Engineer: The target is a DUF861 domain-containing protein from Pigmentiphaga aceris: MPVTVLSQTSTVALPEDGPLLASLTDPASRTGTLHIPLEGAGDNRTGVWECTPGRFARQLKNAELMHIVAGSCTFTPEGGEPHAISAGDTLFFPAHTRGMWEIHQTLRKVFVVFADIPEQ

The starting nanobody, numbered sequentially along its chain, is: QVQLQESGGGLVQAGGSLRLSCAASGSIFRDTWPGWYRQAPGKQRELVAVILTKMAAYADSVKGRFTISRDNAKNTVYLQMDSLRPEDTAVYYCNAERFRGRQRFYWGQGTQVTVSS

A model of the two together, with the target as the first chain:
Amino acid sequence: MPVTVLSQTSTVALPEDGPLLASLTDPASRTGTLHIPLEGAGDNRTGVWECTPGRFARQLKNAELMHIVAGSCTFTPEGGEPHAISAGDTLFFPAHTRGMWEIHQTLRKVFVVFADIPEQ
Amino acid sequence: QVQLQESGGGLVQAGGSLRLSCAASGSIFRDTWPGWYRQAPGKQRELVAVILTKMAAYADSVKGRFTISRDNAKNTVYLQMDSLRPEDTAVYYCNAERFRGRQRFYWGQGTQVTVSS
């Protein structure tokens, strides 16, 4: 299987998704996403994502590993303490993580979303 | 199938109050983050309020004036709107985002709120 290289993830152009419907701020946060197919990775998904400043609630169905390549945000899990997050940080979010995101400076991440494990 | 049905819209004078209701045809609100969105003519739909598991969050334009709540026994979500302004005039949509199992978004058909000056 070939090696896949995600080149220049801090600067690569991302397809625009538009304004985030769940944004609580005006102007709304806007997102962009570049999906990168990975041969040999099953149903796991990867890509580059970007989000402009704003505040929104987010529920993650699937576990996700994120490496922040630019920007900053605060994530506050429901019932928990805020986490300040900035470029250079790597984070793992378990499946069903829920909380409030506040993007302070346009945030860009490289991510892996882990597929659900089939039941036996 | 889950269906969401809004009610309680209407015409009201500025400074007045309305209470919107959203009834679901199943027990969906126990496993969702219910929310209210609105869309004024010529504008994009915007989130007004959402109930998280233990708290509510509000758009800056409505905080202090609107209160979202739910009654799981009645499978109903409410939006109490006080101190209404003409700029609150919009179609209001009930929404639910399912966060367990397959992620799904459910929308009502909307209810018109008109605030006269």

Analyst: Every structure and effect here comes from comparing computed models of the complex, not from measurement.

Engineer: Is G to S at binder position 101, in CDR3, harmful or helpful?

Analyst: Helpful, by prediction, so it becomes the current lead. Glycine grazes the target's K61, while serine makes no lasting contact. Serine may steady the loop, but the contacts don't explain the gain.

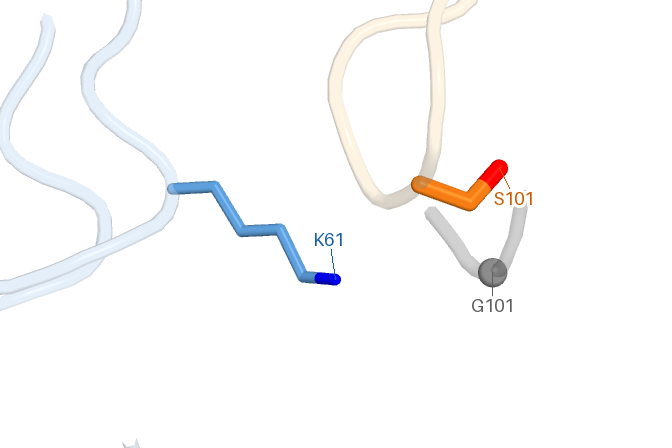
G to S at position 101 near target K61, with the old binder laid onto the new pose, the old residue gray, the new orange and the target's residues blue. Only one of the repeated predictions is pictured each time, with dashes for its possible hydrogen bonds; the text goes by what most predictions agree on, which may be fewer bonds.

Engineer: Would E to Y at position 97 with R to F at 100, both in CDR3, make binding worse or better?

Analyst: Much worse in the model, so both are dropped. The binder's E97 has no stable contact, and its R100 brushes the target's Q59, K61 and H96. The variant can't be placed reliably, leaving the cause unclear.

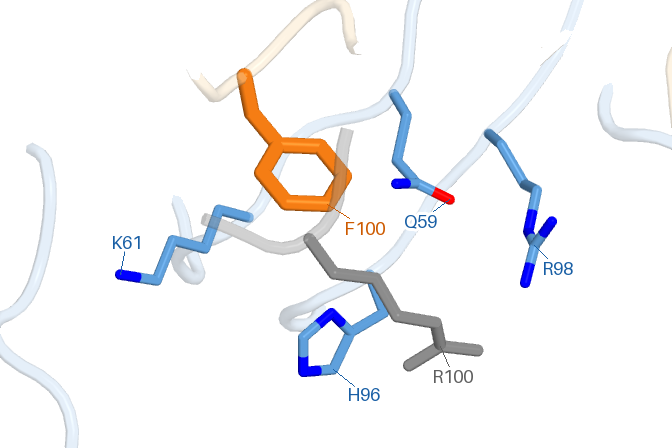
R to F at position 100, laid onto the earlier pose near target Q59, K61, H96 and R98.

Engineer: Give me a call on F to M at position 105 in CDR3: keep, cut or indifferent?

Analyst: Indifferent; predicted binding is flat, so F105 stays. Methionine reaches the target's L21, where phenylalanine has no steady contact, but this hydrophobic pairing brings no evident benefit.

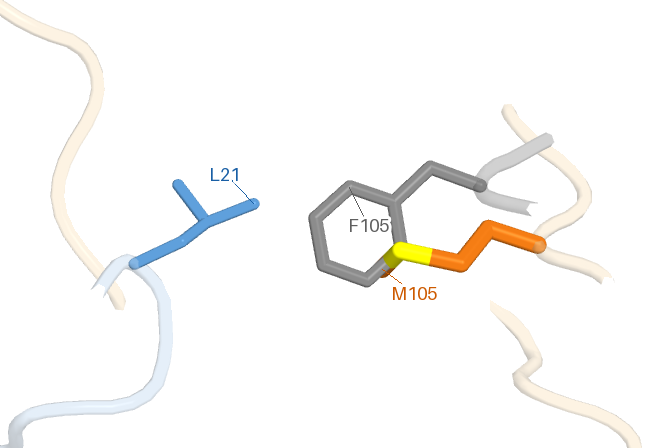
F to M at position 105, with target L21.

Engineer: If the current lead takes F to T at position 105, which way does binding move?

Analyst: Downward, the model suggests, so it is left out. Neither residue holds a target contact. Since methionine is tolerated, a large hydrophobic side chain may support the binder's own loop better than small, polar threonine.

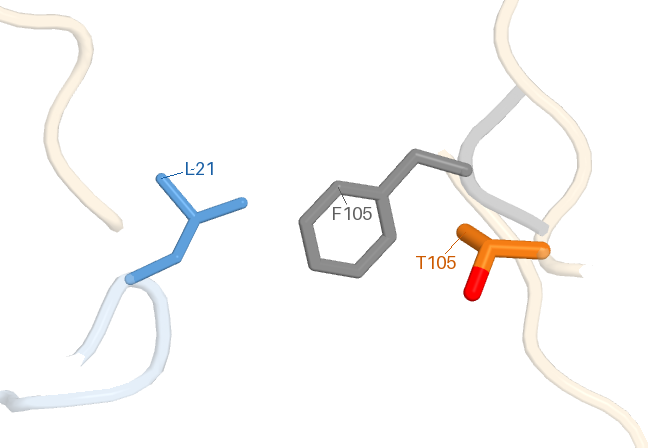
F to T at position 105, with target L21.

Engineer: Is the binder improved by L to I at position 52 in CDR2 with F to M at 99 in CDR3?

Analyst: It appears not; predicted binding falls sharply, and the lead stands. The binder's L52 rests against target A57, and its F99 makes a backbone hydrogen bond to target Q59. The variant has no dependable placement, so I can't apportion blame.

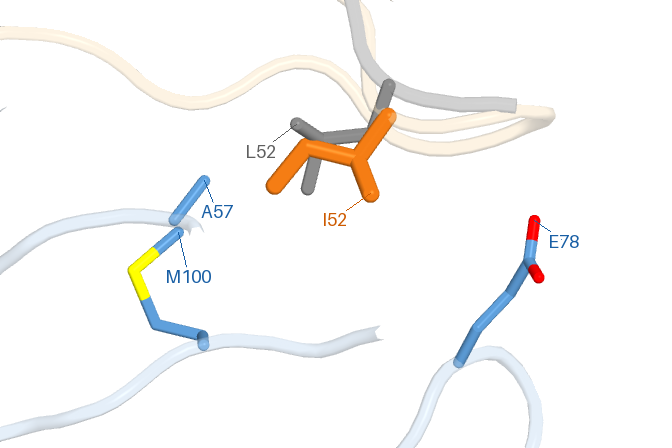
L to I at position 52, with target A57, E78 and M100.

Engineer: What happens with W to M at position 33 in CDR1 and F to I at 99?

Analyst: Predicted binding rises greatly, making this the current lead. Methionine keeps tryptophan's contacts with the target's A57, R58 and Q59 but leaves its R98. Isoleucine loses the backbone bond and just skims target Q59 and K61. Meanwhile, the binder's L52 gains contact with target R98 and G99. Binder K63 moves away from the like-charged target R55, though binder R70 approaches target R98. Slimmer side chains may let CDR2 settle against the target's strands, but neither change can take the credit alone.

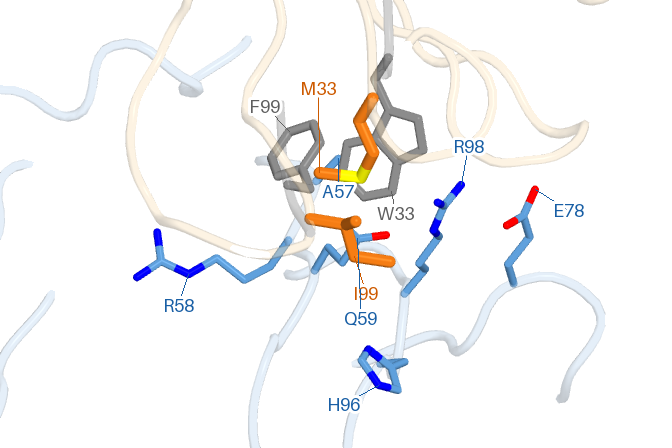
W to M at position 33 and F to I at 99, with target A57, R58, Q59, E78, H96 and R98.

Engineer: Take R to W at position 30, V to I at 50, L to V at 52 and I to E at 99. Harmful or helpful?

Analyst: Very harmful, by prediction, and none is kept. Position 30 still grazes target R98, while I50 gains firmer contact with target L24 and E99 with target Q59 and K61. However, the shorter V52 keeps target R98 while losing A57, E78 and G99, and the binder's T53 loses its backbone bond to target E78. That loosening of CDR2 may explain the drop.

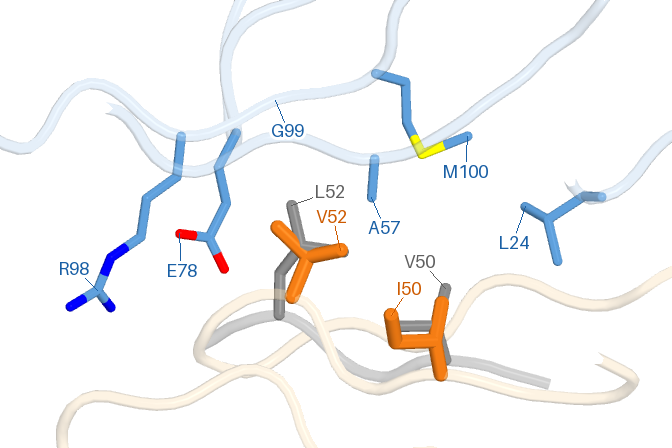
L to V at position 52 and V to I at 50, with target L24, A57, E78, R98, G99 and M100.

Engineer: Would I to L at position 99 make binding worse or better?

Analyst: Neither, in the model, so I99 stays. Leucine leans on target K61, where isoleucine only skims that residue and Q59. These similarly sized aliphatic side chains seem interchangeable here.

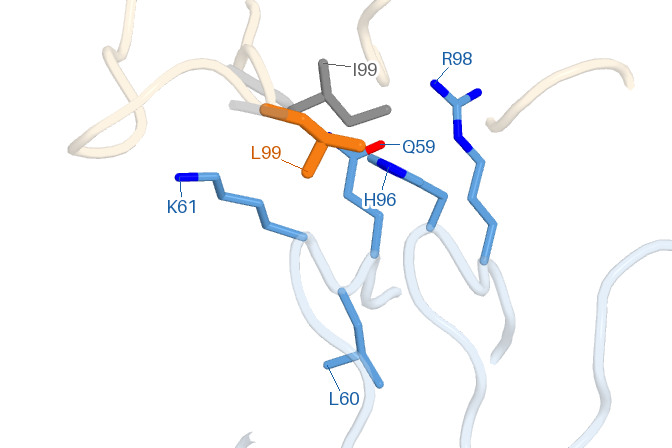
I to L at position 99, with target Q59, L60, K61, H96 and R98.

Engineer: Your call on D to V at position 31, A to V at 59, R to K at 100 and S to G at 101?

Analyst: Cut; predicted binding worsens greatly. Light contacts vanish between position 31 and target R98, position 59 and target R55, and position 100 and target K61. The binder's L52 also leaves target A57, and its K63 nears target R55 again. Glycine still grazes target K61 but undoes the first round's helpful change, which may contribute.

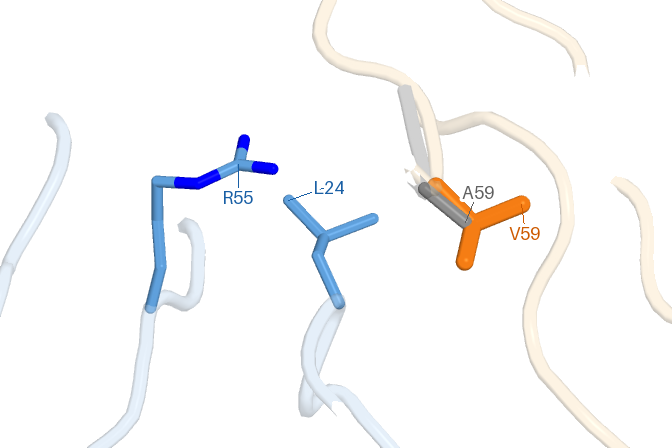
A to V at position 59, with target L24 and R55.

Engineer: If the lead acquires M to P at position 33, where does binding go?

Analyst: Down, by prediction, so methionine stays. Proline retains target Q59 but loses A57 and R58, and the pose shifts, bringing binder V50 against target A57. Proline's short ring probably lacks the reach needed along this strand, and it also constrains the backbone.

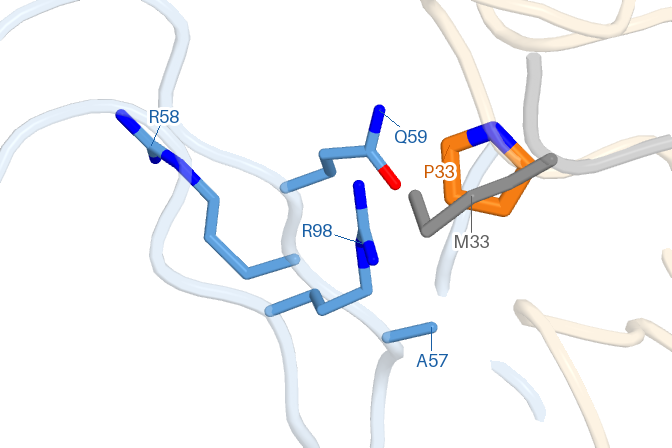
M to P at position 33, with target A57, R58, Q59 and R98.

Engineer: Is the binder improved by P to V at position 34, A to T at 56, A to G at 57 and S to R at 101?

Analyst: It appears so in the model, and all four enter the current lead. Position 34 stays clear of the target. In CDR2, T56 now brushes target M100, while G57 gives up alanine's firmer contact there and grazes target L24. In CDR3, R101 makes a backbone hydrogen bond to target K61, which serine only skimmed.

The binder's M55 gains target T76 and G99, and its V50 gains target A57, although its M33 loses target R58 and its L52 loses target A57. Binder R70 also withdraws from the like-charged target R98. A reseated CDR2 and an anchored CDR3 could both help, but no change is isolated.

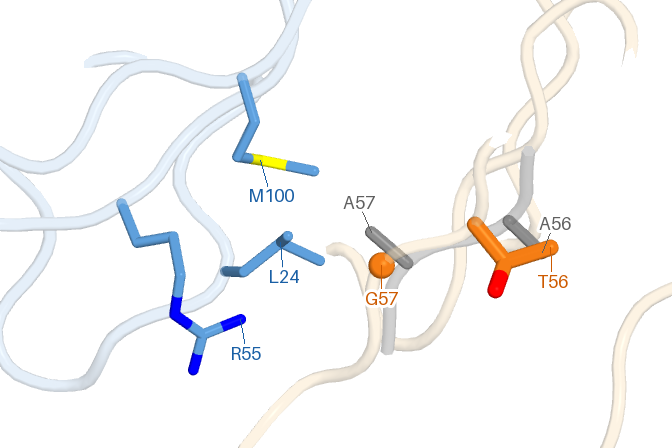
A to G at position 57 and A to T at 56, with target L24, R55 and M100.

Engineer: What happens with A to T at position 59 in CDR2?

Analyst: Predicted binding stays put, and A59 remains. Threonine sits more closely against target L24. One like-charge encounter replaces another, as binder K63 leaves target R55 and binder R70 nears target R98.

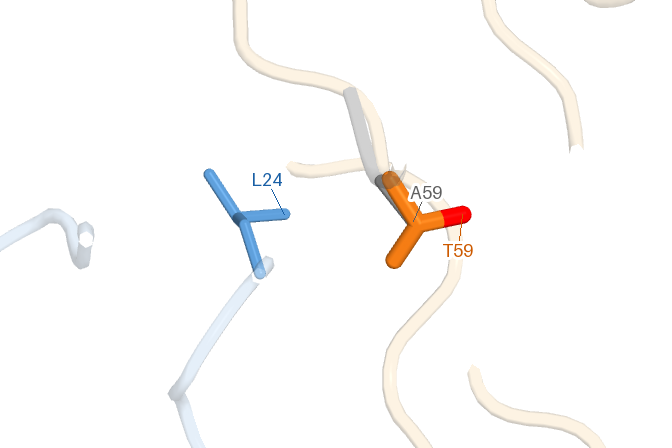
A to T at position 59, with target L24.

Engineer: Is T to S at position 53 with R to I at 102 harmful or helpful?

Analyst: Roughly neutral, by prediction, so neither is adopted. Serine keeps threonine's hydroxyl, its hydrogen bond to target R98 and its backbone bond to target E78, suggesting the methyl group is dispensable. Position 102 only grazes target K61 either way.

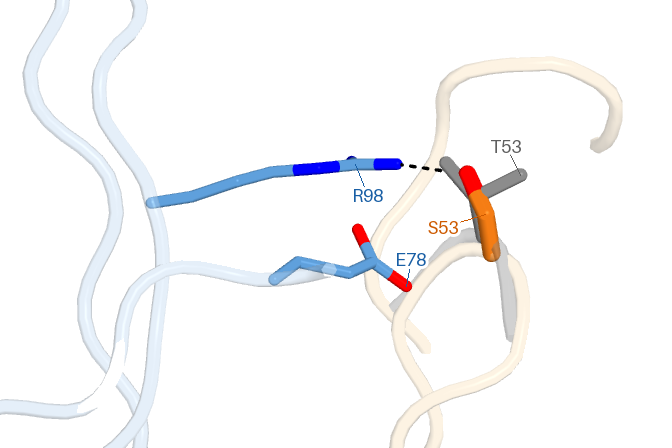
T to S at position 53, with target E78 and R98.

Engineer: Would V to D at position 50 in CDR2 make binding worse or better?

Analyst: Far worse in the model, so valine stays. It nestles against the target's L24 and A57, whereas aspartate merely brushes A22 and L24. A charge on this nonpolar patch probably sheds water without finding a compensating partner.

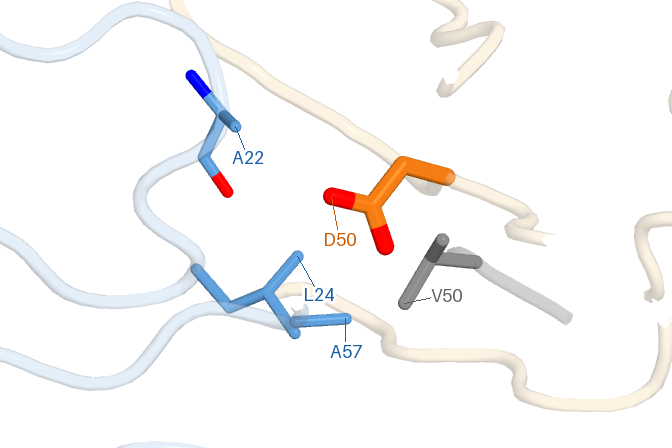
V to D at position 50, with target A22, L24 and A57.

Engineer: Keep or cut T to D at position 32, L to N at 52, T to V at 53 and I to S at 99?

Analyst: Cut; predicted binding drops steeply. Position 32 still skims target R98. N52 keeps that arginine but loses target E78 and G99. V53 preserves the backbone bond to target E78 but has no hydroxyl to bond with target R98. S99 keeps target Q59 and loses K61. Any of these losses could contribute.

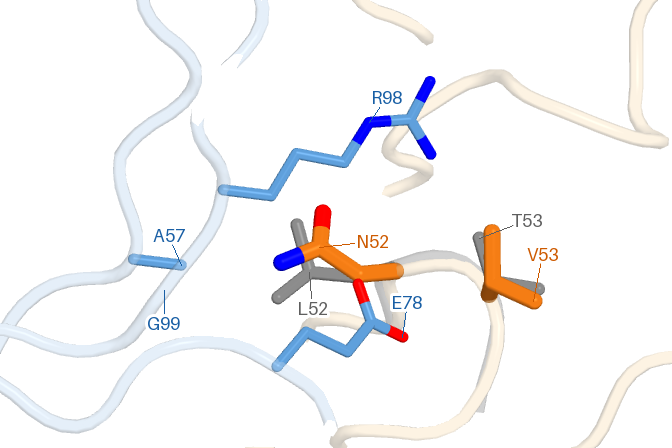
L to N at position 52 and T to V at 53, with target A57, E78, R98 and G99.

Engineer: If the lead takes R to I at position 98 and R to K at 101, which way does binding move?

Analyst: Nowhere much, the model suggests, and both arginines stay. The binder's R98 only grazes target Q59, so isoleucine gives up little. Lysine preserves the bond to target K61, as expected for one involving the backbone.

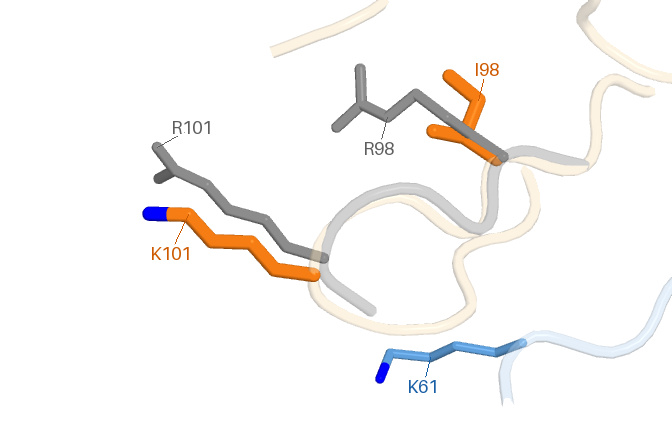
R to K at position 101 and R to I at 98, with target K61.

Engineer: Is the binder improved by D to S at position 31 in CDR1?

Analyst: Apparently not; predicted binding holds level, so D31 remains. Serine trades light contact with target Q59 and R98 for a backbone hydrogen bond to that arginine. Losing a negative charge near it may offset the new bond.

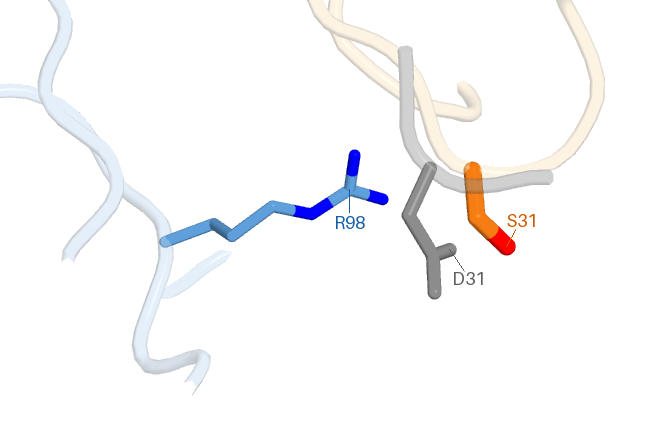
D to S at position 31, with target R98.

Engineer: What happens with M to V at position 33 and M to K at 55?

Analyst: Predicted binding falls sharply, and both are rejected. In the lead, M33 touches target A57, while M55 lies across target T76, E78, G99 and M100 and makes a backbone bond to E78. The variant yields no trustworthy arrangement. Valine's shorter reach or lysine's charge could be responsible.

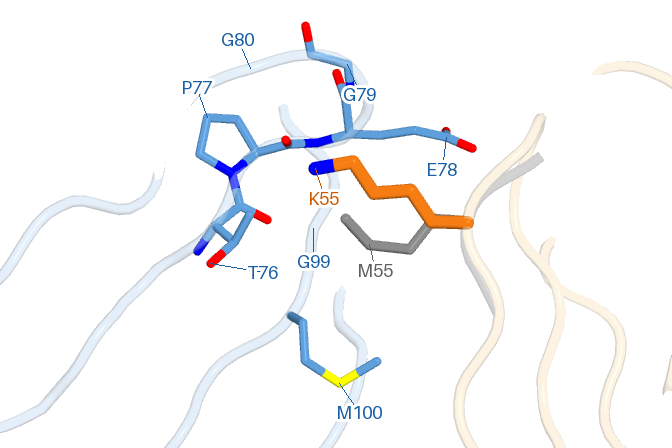
M to K at position 55, laid onto the earlier pose near target T76, P77, E78, G79, G80, G99 and M100.

Engineer: Which design comes out best overall?

Analyst: The lead from round eleven, which has a confidently modelled interface and is predicted to bind far better than the start. It carries M33, V34, T56, G57, I99 and R101: QVQLQESGGGLVQAGGSLRLSCAASGSIFRDTMVGWYRQAPGKQRELVAVILTKMTGYADSVKGRFTISRDNAKNTVYLQMDSLRPEDTAVYYCNAERIRRRQRFYWGQGTQVTVSS

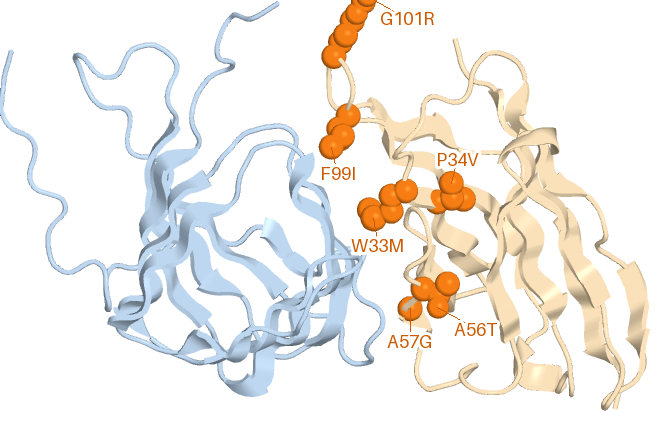
The whole final complex, with the target pale blue, the binder pale orange and side chains that differ from the start as orange spheres.

Engineer: What does this target want from a binder?

Analyst: The predictions favor a close-fitting, largely nonpolar CDR2. That means valine at 50 against target L24 and A57, leucine at 52 against target E78, R98 and G99, and methionine at 55 reaching target T76 and M100. Position 53 suits threonine or serine, whose hydroxyl can bond to target R98, while backbone bonds from 53 through 55 hold target E78. The evidence for 52, 53 and 55 comes from combined changes.

They also favor methionine at 33 beside target A57, isoleucine or leucine at 99 beside target K61, and arginine or lysine at 101 with its backbone bond to that lysine. The framework's Y37, L47 and W107 cover the target's hydrophobic L21, A22 and L24, and its D60 forms a salt bridge with target R55, though none of these binder positions is varied.

The models argue against aspartate at 50, proline at 33, threonine at 105 and, less certainly, shortening 52. Extra contact at 31, 59 or 105 brings no predicted gain on its own.